# Reading a minibinder interface, one side chain at a time

The surface our binder covers is a patchwork of loops, strands and a helix on a bacterial enzyme, 2,3,4,5-tetrahydropyridine-2,6-dicarboxylate N-acetyltransferase. It presents hydrophobic side chains, charged groups and exposed backbone, and the 78-residue minibinder meets it mainly through helices 1 and 4. Every complex here is modelled, and every binding outcome is a prediction from those models rather than a measurement.

Target sequence: MILNYKEFYPEIHTKAWIAPSADVIGRVKLAEDVSVWFGCVIRADVNEVIIGKNSNIQDLSCIHTDKDSKTIIGENVTVGHKVILHGCKIEDNCLIGMGATILDNAVIGEGSIVGANSLVTYGKVFPPKSLIMGSPAKVVRELSDDEVKGLKEHALHYVEYKNDYKYI

Starting binder: MDRSKPARLVIAVAMGDTSLDELMAQVREVEREIRDTGDEEAYRIVREKREEAEAAPEEDKREAIWDFAFAVHDILES

Folding the sequences together gives this model.
């Protein structure tokens, strides 16, 4: 369901796709070729949620905000199944493994991976090209150039994949 | 050897939605490709890492598969 919150309406690019079972509420901006998959909840009532081009938000993920913290997702980002994003910034070309939780004012630097089921605690700032894992999450390694390239390719694959659903 | 294969293996582990059996099948495919290069030292290193991943308990297997993929990357960079 696409819902207004007070005077705020979601701004959804015509090439974006939202699954029928997803809920998108309020101050949401979805750029070109963004996909929001089944059962997702994006609730931007107290602050903005901004999702950049080609990014995918996979099944059952929850995105909310804080009064002082927007949730900003860059371009070519993959957000795995059952992820919780709350008031954080995910820079371009990142991949968030399924079941991860990323809390207010955390910053995931460009071209980084957050491993499945990780917990990124309040205010943690990770540099670009980081492999981040654990609860609480830590940098495990720096990513290779081939791995960083693979992150963007993974997101672009989801752009084609969502077209199978959008143009049924 | 296709450098994107070990990179895709790292990504698949991180995503968490690929079964351990499928991950191990990919590990064995990459190991075979290293063996087929004829580099005996590289193959010995990679085989040891594959054996460690196979033997690892379920809760440690994904990390061991990452260690395999990183070892392959280091070989390909040398």
């Amino acid at each position: 369901m696409i819902l207004n919150y007070k005077e705020f309406y979601p701004e959804i690019h015509t090439k974006a796709w939202i699954a029928p079972s997803a809920d998108v509420i309020g101050r949401v901006k979805l750029a070109e070729d963004v996909s929001v998959w089944f059962g997702c909840v994006i609730r931007a009532d107290v602050n903005e949620v901004i999702i950049g081009k080609n990014s995918n938000i996979q099944d059952l993920s929850c995105i909310h905000t804080d009064k002082d913290s927007k949730t900003i997702i860059g371009e070519n980002v993959t957000v795995g199944h059952k992820v919780i994003l709350h008031g954080c910034k995910i820079e371009d070309n990142c991949l968030i493994g399924m079941g991860a939780t990323i809390l207010d004012n955390a910053v995931i630097g460009e071209g980084s991976i957050v491993g499945a089921n990780s917990l990124v605690t309040y205010g943690k700032v990770f540099p670009p090209k980081s492999l981040i894992m654990g609860s609480p999450a830590k940098v495990v390694r720096e990513l290779s150039d081939d791995e960083v390239k693979g992150l963007k390719e993974h997101a672009l694959h989801y752009v084609e994949y969502k077209n199978d659903y959008k143009y049924i | 050897m296709d450098r994107s294969k070990p990179a895709r293996l790292v990504i698949a582990v991180a995503m968490g939605d690929t079964s351990l059996d499928e991950l191990m099948a990919q590990v064995r495919e990459v190991e075979r490709e290293i063996r087929d290069t004829g580099d005996e030292e590289a193959y010995r290193i990679v085989r040891e890492k594959r054996e460690e991943a196979e033997a690892a308990p379920e809760e440690d297997k994904r990390e061991a598969i990452w260690d395999f993929a990183f070892a392959v990357h280091d070989i390909l960079e040398s």

## Round 1: W66I

What effect does W66I have on affinity for the target? None discernible is predicted. On binder helix 4, isoleucine rests against the target's Leu131 and Met133 just as tryptophan does, suggesting that the large ring is dispensable. We keep the starting design.

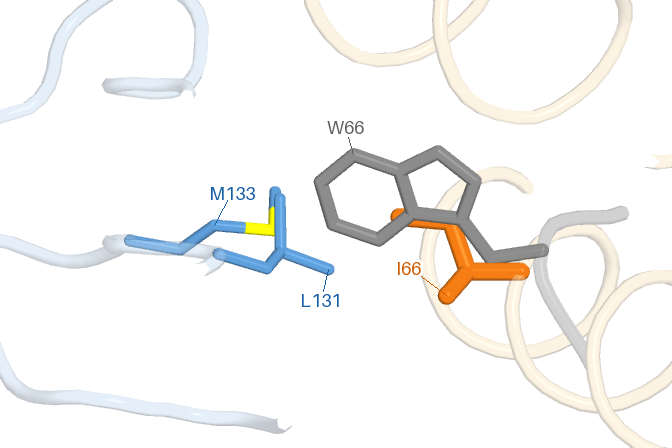
W66I beside target Leu131 and Met133, with the old side chain gray, the new one orange and target residues blue. Here and below, any dashes link polar atoms that lie close in one sampled model; some don't hold up in repeat predictions, and the text doesn't count them.

## Round 2: H73F

Does the H73F variant hold the target more tightly? Seemingly not; its predicted grip loosens sharply. His73, on binder helix 4, lies against target Ser144, whereas the phenylalanine variant cannot be placed reliably. Perhaps this polar spot needs the hydrogen-bonding atoms that phenylalanine lacks. Histidine stays.

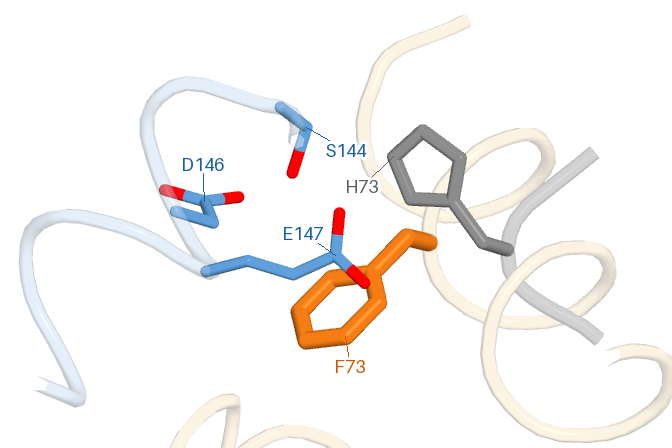
H73F near target Ser144, Asp146 and Glu147.

## Round 3: R3K/D17H/F70E

What verdict would you give R3K/D17H/F70E? Favourable; predicted binding goes up. In the binder, Lys3 settles against target Asp146 and loop residue His17 against target His81 and Met98, where their predecessors only graze.

Binder Phe70 touches target Leu131 and Arg141; glutamate gives up the leucine and forms a salt bridge with the arginine, which also gains a hydrogen bond from binder His73. The charge pairing plausibly helps, but no single edit can claim the credit. All three carry forward.

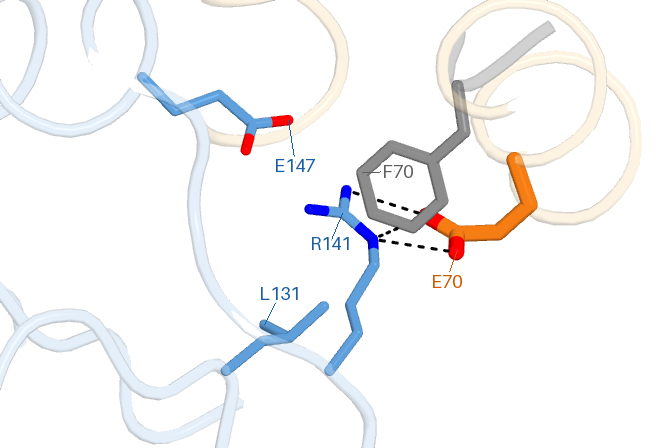
F70E with target Leu131, Arg141 and Glu147.

## Round 4: K3R/E70N

How does K3R/E70N affect affinity? Predicted affinity rises above that of the best design so far. The binder's restored Arg3 keeps the contact with target Asp146, while Asn70 replaces the salt bridge to target Arg141 with a hydrogen bond. Binder Ile11 also reaches target His154, and binder Glu77 meets target Ser144. A negative charge at position 70 thus appears unnecessary, though the two effects cannot be separated. We adopt both edits.

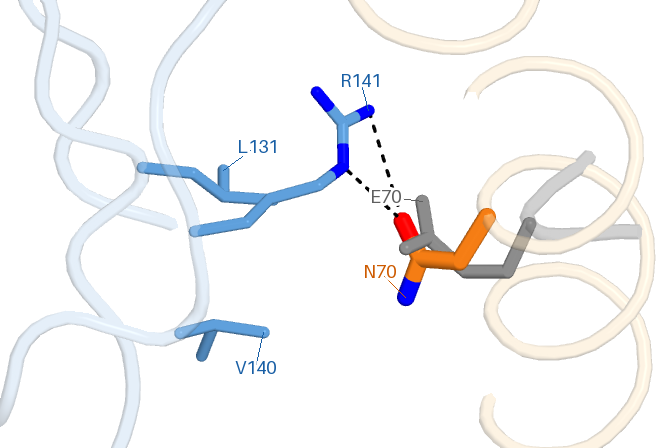
E70N with target Leu131, Val140 and Arg141.

## Round 5: W66M

Does W66M tighten the binder's hold? Seemingly yes, by the prediction. Binder Met66 keeps target Met133 but lets go of Leu131, and binder Asn70 nestles against target Arg141. The contacts just gained by binder Ile11 and Glu77 disappear. Since isoleucine brings no gain here, methionine's flexible, unbranched chain may be what suits this strand surface. Met66 is carried forward.

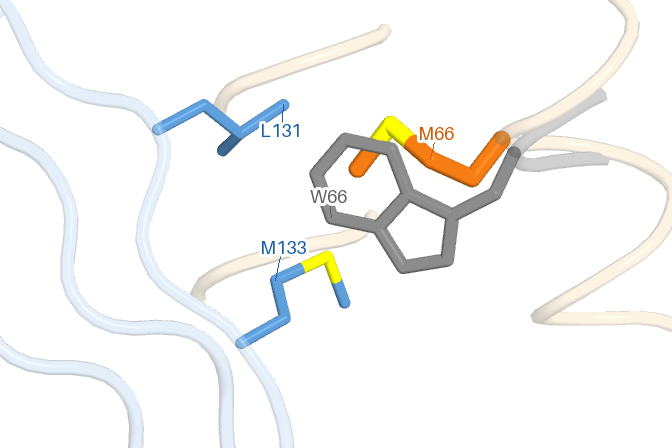
W66M beside target Leu131 and Met133.

## Round 6: N70W

How would you judge N70W? Strongly unfavourable; predicted binding falls a long way. Tryptophan spreads over target Arg141, Glu142 and Leu143, but the hydrogen bonds from binder positions 70 and 73 to Arg141 both vanish. Binder Met66 shifts from target Met133 to Leu131, and binder Glu77 approaches the like-charged target Asp146. The bulky ring probably disrupts a polar arrangement, and we retain Asn70.

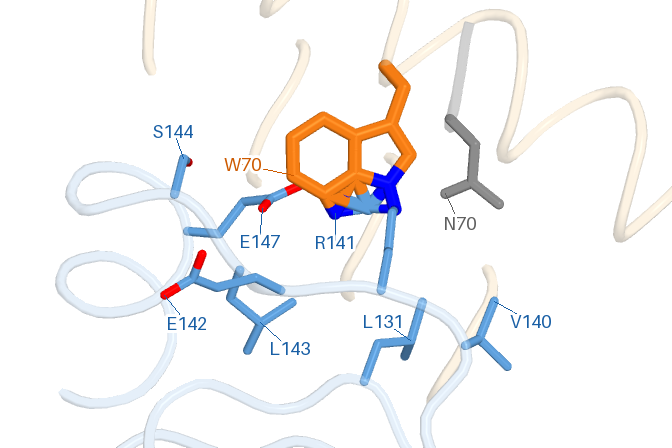
N70W among target residues including Arg141, Glu142 and Leu143.

## Round 7: M15I

What does M15I do to affinity? The predicted value is about the same. On binder helix 1, isoleucine loses methionine's contacts with target Thr78 and His154, yet preserves the one with Leu95 and the backbone hydrogen bond to Met98. Those shared interactions may be the ones that matter. Met15 remains.

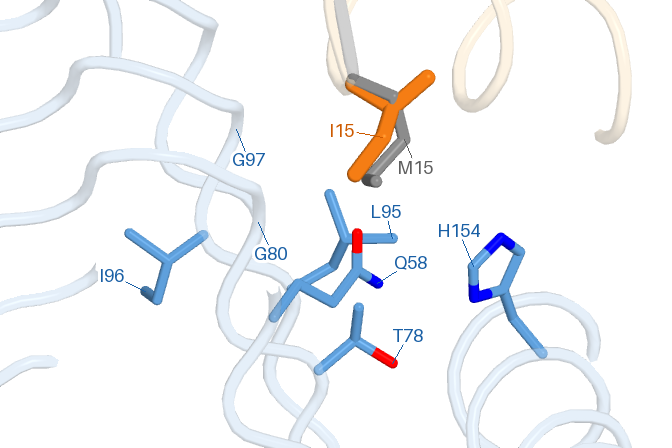
M15I near target Thr78, Leu95 and His154.

## Round 8: H17D

Does the H17D variant grip more firmly? Seemingly yes; its modelled hold improves. The binder's loop residue trades contact with target Met98 for His81, and binder Met15 gains target Gly80. A short, acidic side chain may suit the neighbouring histidine. This reversal joins the best design so far, and shows why edits accepted as a group deserve separate tests.

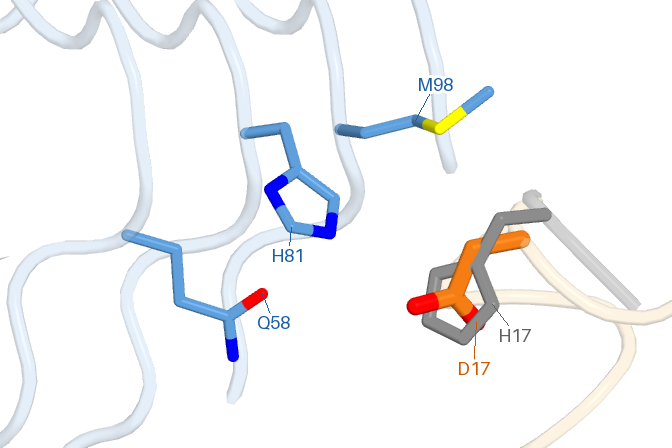
H17D with target Gln58, His81 and Met98.

## Round 9: V10W

What is your verdict on V10W? Unfavourable; predicted binding drops steeply. Val10, on binder helix 1, sits against target Glu147. With tryptophan no dependable complex emerges, so crowding is a likely explanation but only an inference. We keep valine.

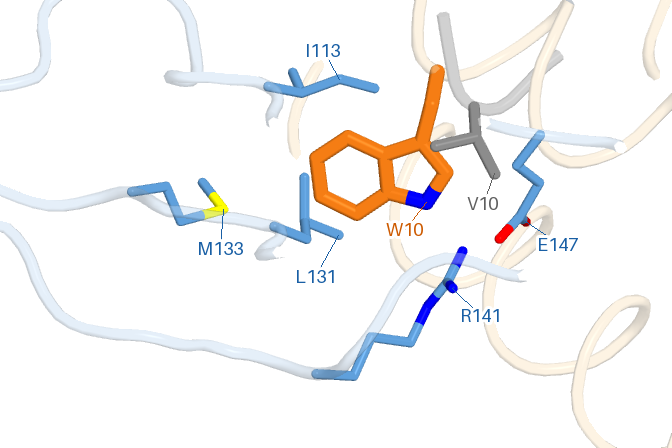
V10W near target Ile113, Leu131, Met133, Arg141 and Glu147.

## Round 10: R3A/V10R/H73L

How does affinity respond to R3A/V10R/H73L? It is predicted to decrease greatly. Beforehand, the binder's Arg3, Val10 and His73 meet the target's Asp146, Glu147 and Arg141, respectively; afterwards, its placement is uncertain. Removing a charge, lengthening a compact side chain or losing a hydrogen bond could each contribute. None of the edits is kept.

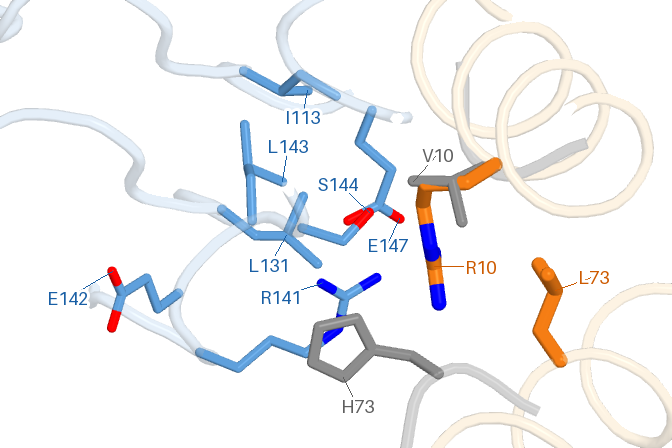
V10R/H73L near target Arg141, Ser144 and Glu147.

## Round 11: E77S

Does E77S make the binder cling more tightly? Seemingly not; its predicted grip stays similar. Glu77, on binder helix 4, only brushes target Ser144, and serine finds no lasting partner, so there is apparently little to lose. Glu77 stays.

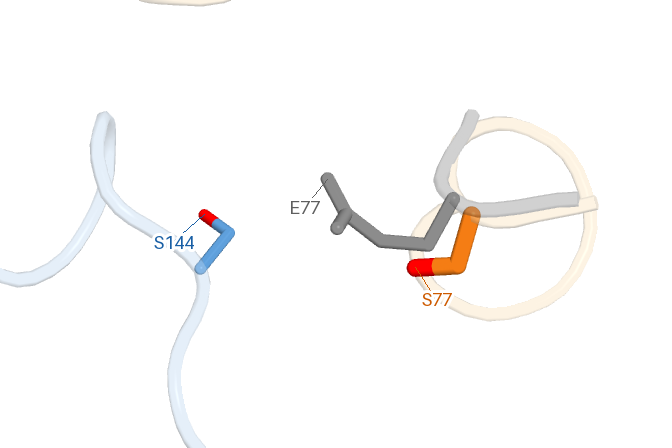
E77S beside target Ser144.

## Round 12: R3P/M15I/H73Y

How would you rate R3P/M15I/H73Y? Unfavourable; computed binding goes down. Binder Pro3 still touches target Asp146, but without a complementary charge. Binder Ile15 keeps target Leu95 and the backbone bond to Met98, exchanging Thr78 and Gly80 for His154.

Binder Tyr73 lies along target Arg141, Glu142 and Ser144, hydrogen-bonding to the Glu142 backbone instead of Arg141. Because M15I alone is neutral in round 7, suspicion leans toward the other two edits. We discard the set.

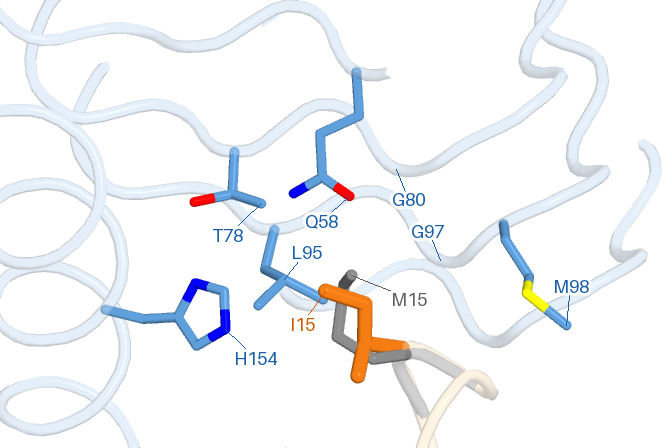
M15I with target Thr78, Gly80, Leu95, Met98 and His154.

## Round 13: A7L

What happens to affinity with A7L? A large decrease is predicted. Like alanine, leucine on binder helix 1 touches target Asp146 and Glu147. However, binder Arg3, Val10 and Met15 lose target Asp146, Glu147 and Gly80, respectively, as though the larger side chain props the helix away. Ala7 is retained.

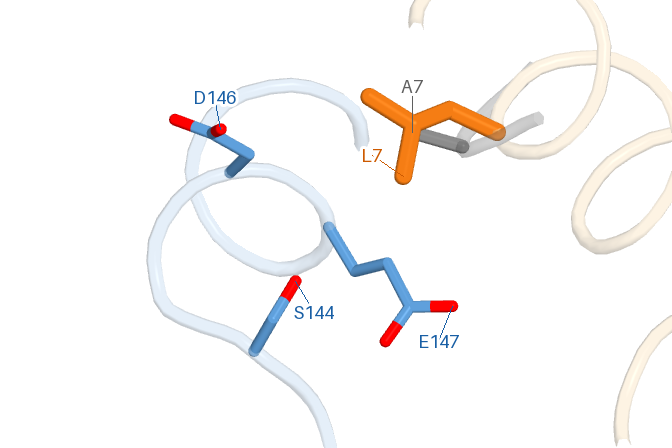
A7L beside target Ser144, Asp146 and Glu147.

## Round 14: A7H/A14Y/D17W

Does A7H/A14Y/D17W strengthen the hold? Seemingly not; the predicted grip is far looser. The binder's Ala7 had rested on target Asp146 and Glu147, its Ala14 had bonded backbone to backbone with target Ala116, and its Asp17 had touched target His81. The variant has no trustworthy bound arrangement. Added bulk is a plausible cause, though we cannot say at which position, and all three edits are dropped.

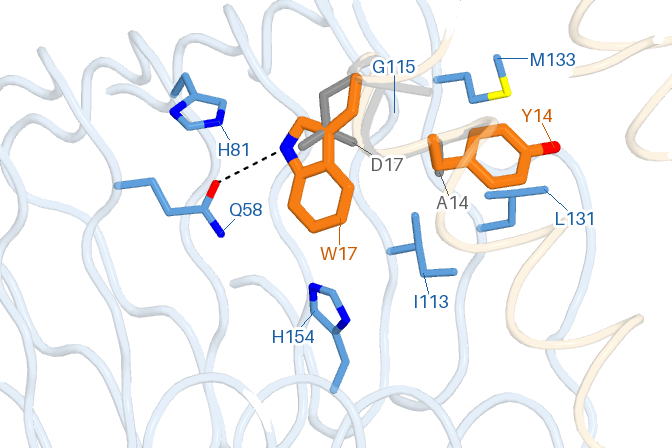
A14Y/D17W among target residues including His81, Ile113 and Gly115.

## Round 15: G16N/H73N

What verdict does G16N/H73N earn? Very unfavourable; predicted binding falls sharply. In the binder's loop, Asn16 presses on target Met98 and Ala116, which glycine only skims. Binder Asn73 still touches target Arg141 but loses the hydrogen bond, and binder Met15 loses target Gly80. The loop may need glycine's backbone freedom, position 73 may need histidine's reach, or both. Neither edit is kept.

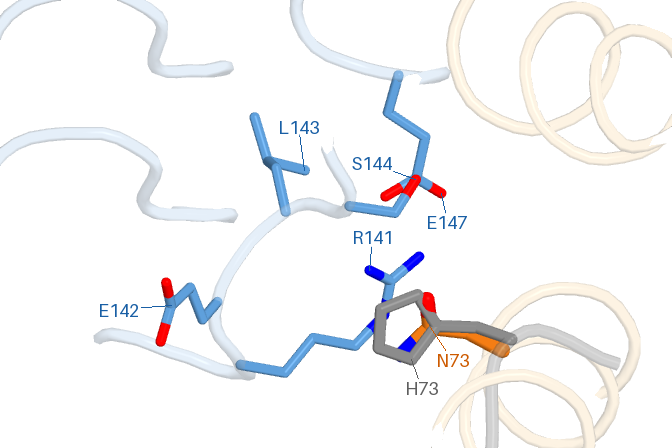
H73N near target Arg141, Glu142 and Ser144.

## What this target wants

The best design overall comes from round 8 and is predicted to bind far better than the start. With positions 3 and 17 restored, it differs only by W66M/F70N.

Final binder: MDRSKPARLVIAVAMGDTSLDELMAQVREVEREIRDTGDEEAYRIVREKREEAEAAPEEDKREAIMDFANAVHDILES

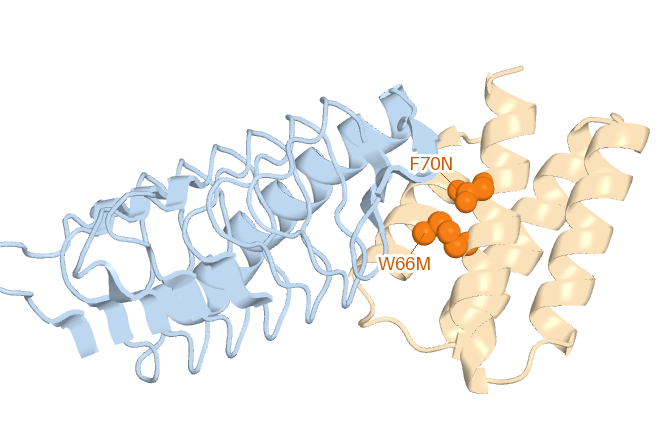
The whole final complex, with the target pale blue, the binder pale orange and the side chains changed by W66M/F70N as orange spheres.

On binder helix 1, the predictions favour compact Ala7 and Val10 against the target's helix, flanked by Arg3 at target Asp146 and Ile11 at target Gly150 and Leu151. Binder Ala14 and Met15 supply backbone hydrogen bonds to target Ala116 and Met98, and position 15 tolerates isoleucine. In the binder's loop, aspartate is preferred to histidine at 17, and keeping Gly16 is the cautious choice.

On binder helix 4, they favour flexible Met66 against target Met133, with polar Asn70 and His73 both hydrogen-bonding to target Arg141; position 77 seems to matter little. They argue against large side chains at binder positions 7 and 10, tryptophan at 70, and replacing His73, since every variant lacking it fares worse.